# Designing a nanobody against an Acidiplasma DUF835 protein

A lysine sits in the loop just beyond the first strand of the target, a DUF835 domain-containing protein from Acidiplasma. It marks one end of a site formed by that strand and the nearby helices. All structures and binding effects here are model predictions, and experiments might show something different.

Target sequence: MGFLRIIKTDRSSINSLLSRYKIGKILISDGIILDKTVLNYNVKIQRVLTPYQLENILINSHEGSFLIVISTITLESWDTMELSVVSDLIRRMVAYGNDIVINLAGPETLNCEMIQ

Starting nanobody: EVQLVESGGGLVEAGGSLRLSCVASGLVSSIQSMAWFRQVPGQEREFVSHIYWSVGFTYYADSVKGRFTISRDNAKNAMYLQMNELKPDDTAVYYCAANTGDEIEVKKPESYNFWGQGTQVTVSS

Predicted complex (target, then binder):
Amino acid sequence: MGFLRIIKTDRSSINSLLSRYKIGKILISDGIILDKTVLNYNVKIQRVLTPYQLENILINSHEGSFLIVISTITLESWDTMELSVVSDLIRRMVAYGNDIVINLAGPETLNCEMIQ
Amino acid sequence: EVQLVESGGGLVEAGGSLRLSCVASGLVSSIQSMAWFRQVPGQEREFVSHIYWSVGFTYYADSVKGRFTISRDNAKNAMYLQMNELKPDDTAVYYCAANTGDEIEVKKPESYNFWGQGTQVTVSS
């Protein structure tokens, strides 16, 4: 059906992901800023601060392919129950044929390219 | 290099429970994800469950969601699979797998670099 990929890469790899996958919507967590070059792709961009917001957005989105760029700091701030809700949502979306790519941005890689 | 050793398999009646363990050794700091797969003779390996090691993000196959729970113990470098409400269709050899790279396709066996020897789970009706 659909797939789930998890990728731990720096910010420069997001354009590579957009080149490899037909992404309809990018979801970005708090503290993530995308390079302007992502605007060269036909994608929608939406910020996510909480697991509830992520669930609400994904339930109401019909793009069929999603790139979730989320920091490990944000993920660690979500408790076990919140992570379980997100996991179950992703499972259902993949079962319905949606493609999900999760890009995990570590604390050491956050904001490095923002200064430039 | 990562070595994985499974344990906890056995024979159980339908409706029963088993707990599988997978202990990792070697260069365990390189592990990004771990997973359980299962295989019935004559069939391809089937994805069961996955955990992303650093943050505890879990993911389950549709066939086991609500019955199986994957967990980790960072101090012991161990992953567990609690299997409840077992059915005869759960009978298989269960394999522990690990990915040490920066990218994984969660349900695809080819994405995992290291594998355990397998442990037999048999569910009688």
């Amino acid at each position: 059906m659909g797939f789930l990929r998890i990728i731990k890469t720096d910010r420069s790899s997001i354009n590579s992901l957009l080149s490899r996958y037909k992404i309809g919507k990018i979801l970005i967590s708090d503290g993530i800023i995308l390079d302007k070059t992502v605007l060269n792709y036909n994608v929608k961009i939406q910020r996510v601060l909480t697991p509830y917001q992520l669930e609400n957005i994904l339930i109401n989105s019909h793009e069929g392919s999603f790139l979730i760029v989320i920091s490990t700091i944000t993920l660690e701030s979500w408790d076990t129950m919140e992570l379980s809700v997100v996991s179950d949502l992703i499972r259902r979306m993949v079962a319905y044929g949606n493609d999900i790519v999760i890009n995990l941005a570590g604390p050491e890689t956050l904001n490095c390219e923002m200064i430039q | 290099e990562v070595q994985l050793v499974e344990s906890g398999g056995g024979l159980v009646e339908a409706g029963g429970s088993l707990r599988l363990s997978c202990v990792a050794s070697g260069l365990v700091s390189s592990i990004q994800s771990m997973a359980w797969f299962r295989q019935v003779p004559g069939q391809e390996r089937e994805f069961v469950s996955h955990i992303y090691w650093s943050v505890g993000f879990t993911y389950y196959a549709d066939s086991v969601k609500g019955r199986f729970t994957i967990s980790r113990d960072n101090a012991k470098n161990a992953m567990y699979l609690q299997m409840n409400e077992l059915k005869p269709d759960d009978t298989a050899v269960y394999y522990c797998a690990a990915n040490t790279g920066d990218e994984i396709e969660v349900k695809k066996p080819e994405s995992y670099n290291f594998w355990g020897q397998g442990t037999q789970v048999t569910v009688s009706s």

Residues are numbered sequentially along each chain, without an antibody numbering scheme. At the start, the binder's CDR3 loop runs alongside the target's strand, making backbone hydrogen bonds to L4, I6 and K8, while CDR2 lies against the helix carrying target S87, I90 and R91. Every replacement is in the binder, and each trial is compared with the parent sequence, the best design up to that point.

1. What happens when S54R in CDR2 is combined with N99D and D102M in CDR3? The result is a large predicted loss. In the parent sequence, binder S54 and N99 make no lasting contact with the target, while D102 forms a backbone hydrogen bond with target K8. The variant cannot be placed reliably, so its contacts are unknown and this trial cannot apportion the loss. The parent sequence stays.

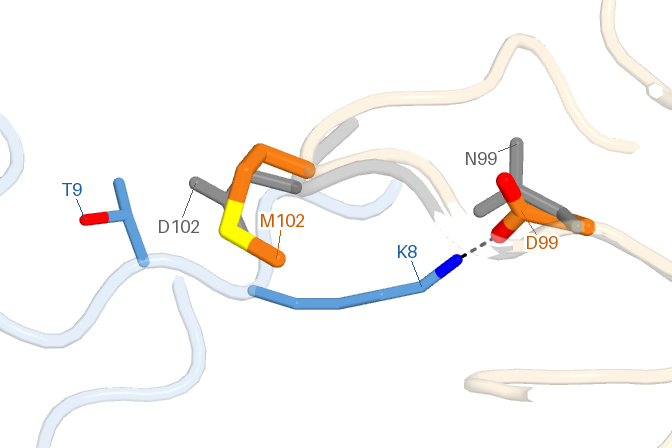
D102M and N99D near target K8 and T9, with old side chains in gray, new ones in orange and target residues in blue. Dashes in these pictures mark polar contacts in a single prediction; a bond that most other predictions lack is treated as absent in the text.

2. How does D102M fare alone? It is predicted to destabilize the complex severely and is set aside. No dependable binding arrangement emerges. Methionine can make the same backbone bond as aspartate, so that bond offers no obvious explanation. Removing a negative charge near target K8 may matter, at least in this sequence background.

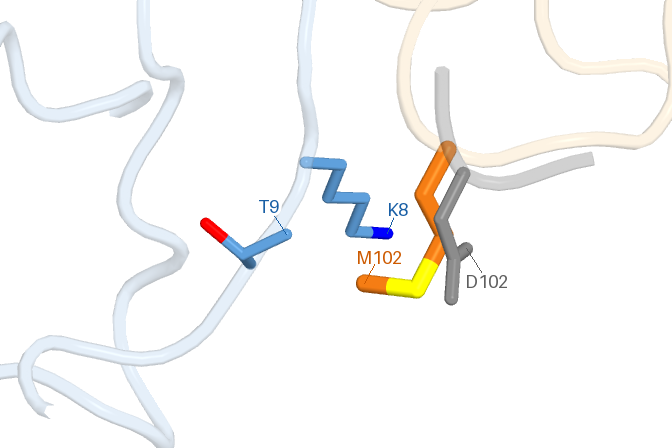
D102M, overlaid on the parent's pose, beside target K8 and T9.

3. What follows from Y59F in CDR2 with E105D and V106S in CDR3? The set is predicted to be highly damaging and is dropped. Originally, binder Y59 rests against target L4, I90 and R91, binder E105 forms a salt bridge with target R5, and binder V106 covers target L4 and I6. The variant's position is uncertain. A polar serine seems poorly suited to those hydrophobic strand residues, but the missing tyrosine hydroxyl or the shorter acid could also contribute.

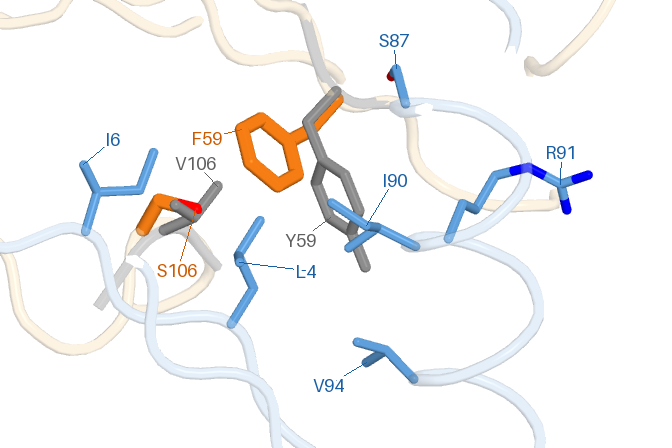
Y59F and V106S, overlaid on the parent's pose, among target L4, I6, I90 and R91.

4. What does T58I do in CDR2? It is predicted to be tolerated, with essentially no change. Isoleucine keeps the hydrogen bond to target S87, which makes sense because the binder supplies it through its backbone. Nearby, framework residue K65 stops packing against target D88. With no clear gain, the parent sequence keeps its threonine.

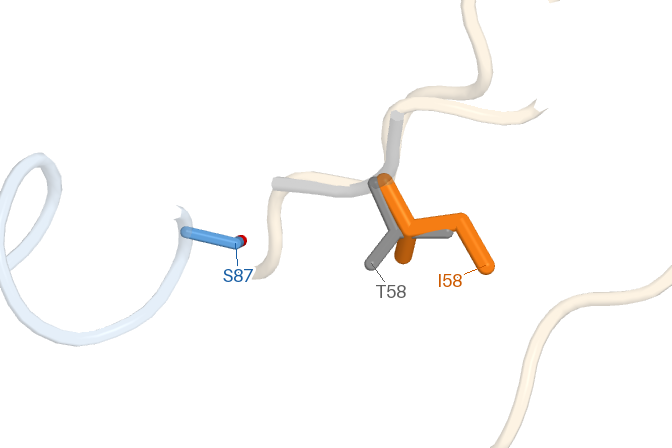
T58I beside target S87.

5. How do Y59N, D102L and the CDR3 replacement K107W perform together? They bring a large predicted loss and are discarded. Binder K107 only grazes target G2 and V94 in the parent sequence, and the model finds no convincing placement for the variant. Asparagine would offer far less surface to target L4 and I90 than tyrosine does, although none of the three replacements is tested separately here.

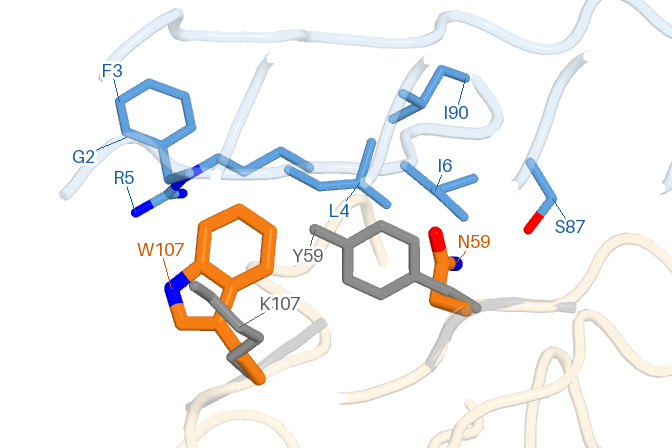
Y59N and K107W, overlaid on the parent's pose, near target G2, L4, S87 and I90.

6. What is the effect of Q32I in CDR1? It is predicted to destabilize the complex greatly, so glutamine stays. Binder Q32 only brushes target K8, and the isoleucine variant has no well-defined pose. So faint a contact does not explain the loss, though a branched hydrophobic residue might disturb the loop or suit the charged surroundings poorly.

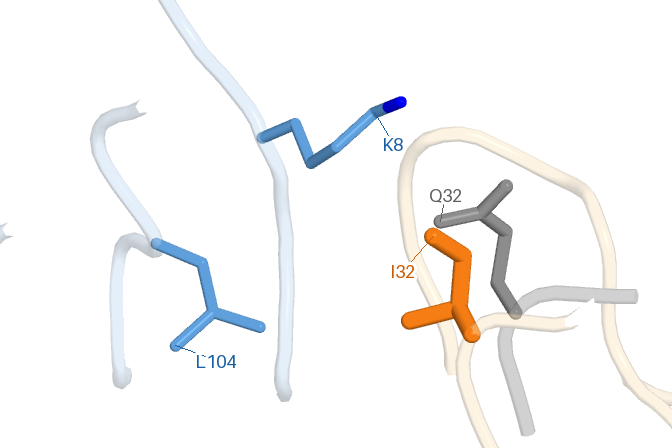
Q32I near target K8 and L104.

7. How does the complex respond to Y59R? This replacement is predicted to be very damaging and is not kept. The tyrosine ring lies against target L4, I90 and R91, whereas the arginine variant cannot be positioned with confidence. A flexible, positive side chain is plausibly a poor match for a hydrophobic patch bordered by a target arginine.

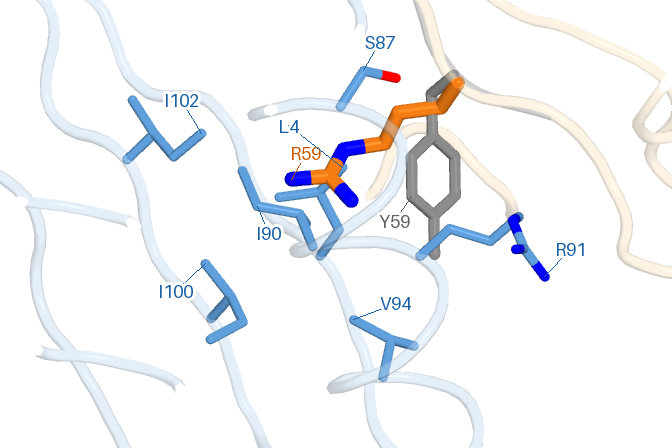
Y59R, overlaid on the parent's pose, among target L4, S87, I90 and R91.

8. What comes of combining T58I, D102M and K107F? The combination is predicted to stabilize the complex and becomes the parent sequence. Binder F107 settles against target L4, R91 and V94, where lysine made only glancing contact. Binder M102 keeps the backbone bond to target K8 and also packs against it, while I58 gives up the bond to target S87. Elsewhere in CDR2, F57 shifts from target S87 and I90 to L75 and L83, and Y59 from target R91 to S87.

Alone, T58I was neutral and D102M gave a large predicted loss. This suggests that the new aromatic packing matters, and that the effect of a replacement depends on its companions.

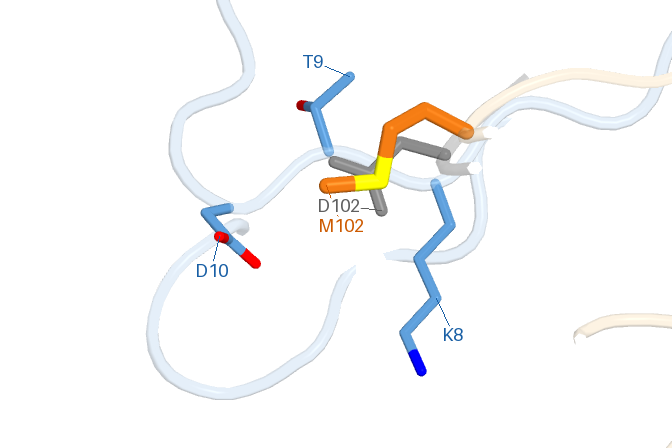
D102M beside target K8, T9 and D10.

9. What happens with F107L? There is a large predicted loss, and phenylalanine is retained. Leucine loses the packing against target L4 and R91 and makes only marginal contact with target M1 and V94. Being hydrophobic is apparently not enough here: the reach and flat face of the ring seem to bridge the target's strand and helix.

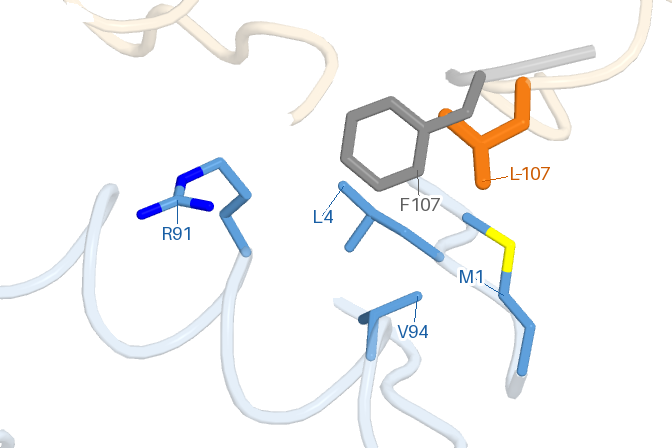
F107L among target M1, L4, R91 and V94.

10. How does H50Y in CDR2 fare alongside E105D and V106I? The trio is predicted to destabilize the complex sharply and is abandoned. Binder Y50 packs against target I6, which histidine hardly reached, and I106 preserves valine's contacts. Binder D105 keeps the salt bridge to target R5 but loses glutamate's packing against F3 and R5. Binder F57 also leaves target L75 and L83, and F107 trades target R91 for M1, while Y59 regains R91. The lost packing may outweigh the additions, but no single replacement can be blamed.

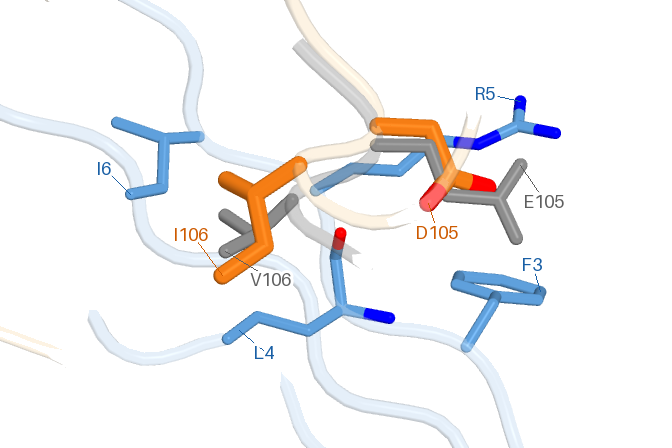
E105D and V106I along target F3, L4, R5 and I6.

11. What does E103W do in CDR3? It is predicted to be damaging, so the parent sequence stands. Glutamate packs against target I7 and forms a salt bridge with target R20. Tryptophan keeps the I7 contact and adds packing against target R5, but it cannot supply the salt bridge. Between these arginines, a negative charge seems worth more than extra surface.

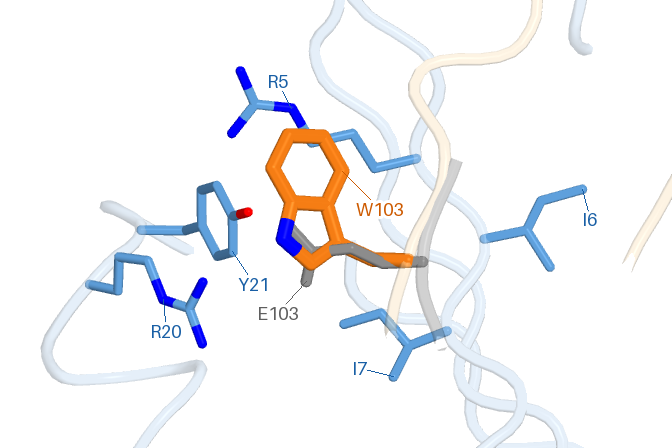
E103W near target R5, I7 and R20.

12. What is the effect of S33D in CDR1? It is predicted to be advantageous and joins the parent sequence. Serine has no consistent target contact, whereas aspartate forms a salt bridge with target K8. Binder Q32 and Y52 now pack against that lysine too, and binder V55 meets target E76. The acid probably holds the flexible lysine where its neighbors can close around it.

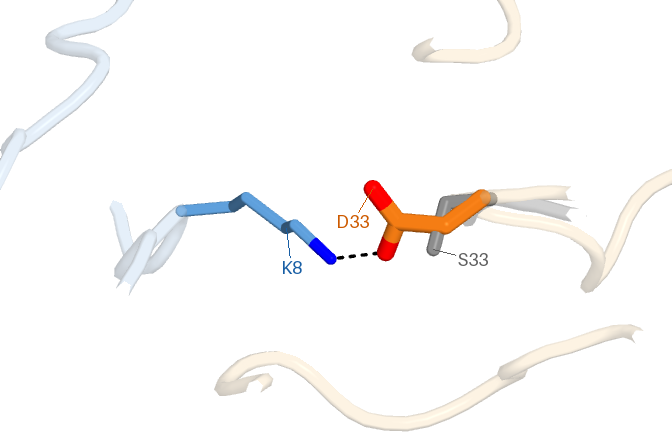
S33D beside target K8.

13. What happens when I58T restores the original residue? The reversal is a predicted loss, so isoleucine stays. Both residues only skim target S87, and threonine does not recover its earlier hydrogen bond. The contacts do not explain the difference. Since the two were about equal in trial 4, the preference appears to depend on the rest of the binder.

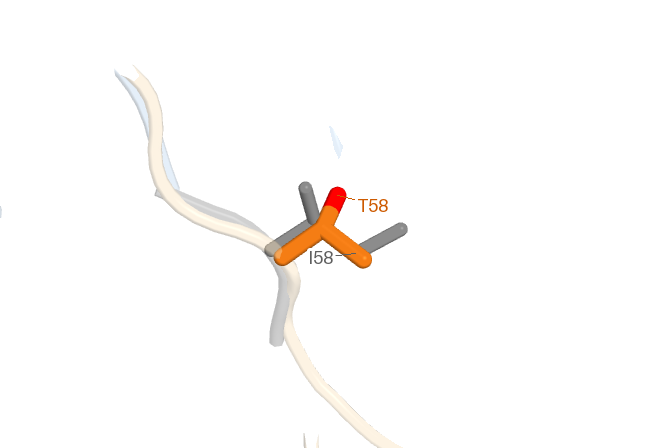
I58T, with no target residue close enough to be drawn.

14. How do Q32K and D33Y in CDR1 perform with I104Y in CDR3? They are predicted to be severely damaging and are not carried forward. Binder K32 puts a positive charge close to target K8, and Y33 exchanges the salt bridge for packing against target I6, K8 and L104. Binder Y104 keeps the backbone bond to target I6 and adds packing there, while binder V55 loses target L75. Turning attraction to K8 into repulsion is a likely cause, though the replacements are not separated.

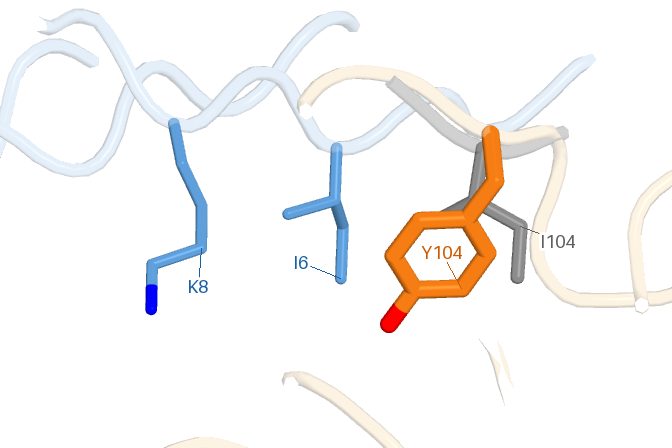
I104Y near target I6 and K8.

15. What does W53T do in CDR2? It gives a large predicted gain and enters the parent sequence. Neither residue makes a persistent contact with the target, so direct contacts cannot account for this. Nearby, binder F57 gains target V86 and binder V55 loses target L75. Removing the bulky tryptophan may let the loop sit better against the helices.

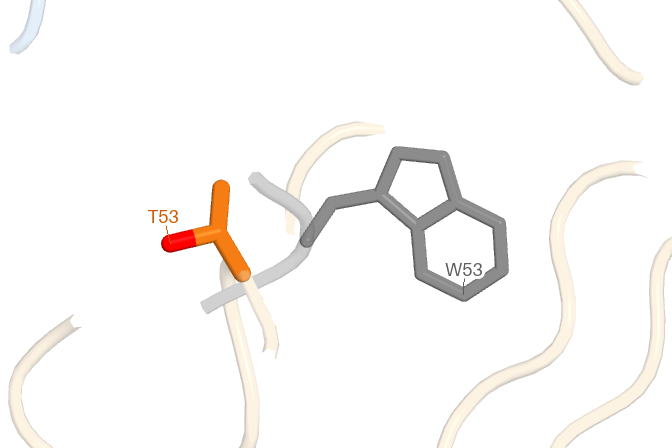
W53T, with no target residue near enough to be shown.

16. How does F57Y fare in CDR2? It is predicted to destabilize the complex strongly, and phenylalanine remains. Binder F57 nestles among target L75, L83, V86, S87 and I102. Tyrosine keeps only L83, although binder V55 regains target L75. The added hydroxyl probably has neither room nor a good partner in this mostly hydrophobic pocket.

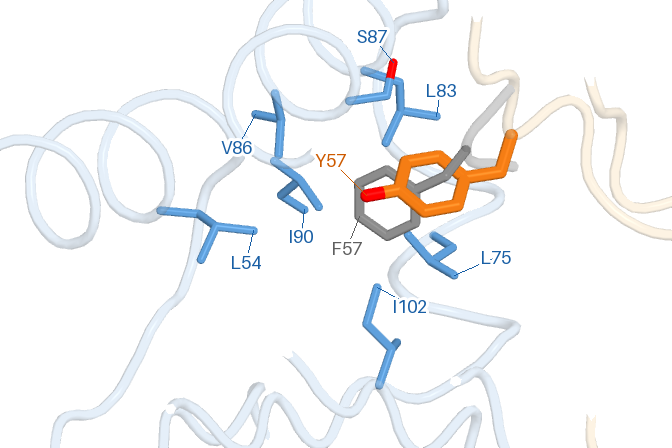
F57Y among target L75, L83, V86, S87 and I102.

The best design overall comes from trial 15 and carries S33D, W53T, T58I, D102M and K107F. It has a confidently modelled interface and a large predicted gain over the starting nanobody.

Final nanobody: EVQLVESGGGLVEAGGSLRLSCVASGLVSSIQDMAWFRQVPGQEREFVSHIYTSVGFIYYADSVKGRFTISRDNAKNAMYLQMNELKPDDTAVYYCAANTGMEIEVFKPESYNFWGQGTQVTVSS

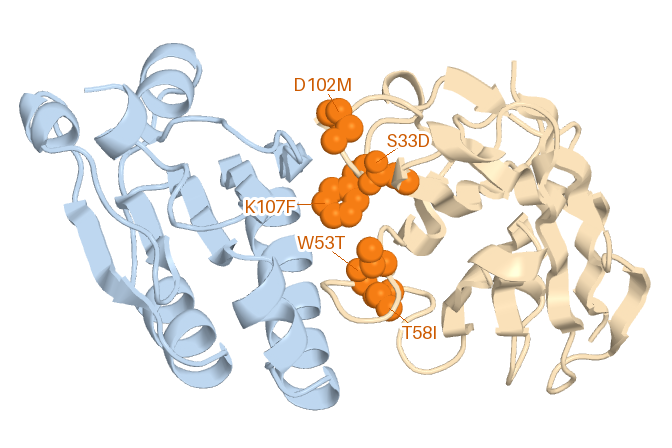
The whole final complex, with the target in pale blue, the binder in pale orange and side chains that differ from the start as orange spheres.

The predictions favor a binder that pairs its CDR3 backbone with the target's strand, through binder M102, I104 and V106, and meets the target's positive charges with acids. Binder D33 serves target K8, E103 serves R20 and E105 serves R5. The framework adds a salt bridge from binder K65 to target D88.

Aromatic rings carry much of the modelled packing. The favored choices are phenylalanine at binder position 57 for the pocket around target L75, L83 and V86, tyrosine at 59 against target L4 and I90, and phenylalanine at 107 across target L4, R91 and V94. Threonine at binder position 53 and isoleucine at 58 are also preferred, apparently for indirect reasons, while methionine at 102 appears in an improvement only alongside other replacements.

The predictions disfavor isoleucine at binder position 32, tryptophan at 53 or 103, an added hydroxyl at 57, arginine at 59 and leucine at 107. Less certainly, they argue against placing a positive charge beside target K8.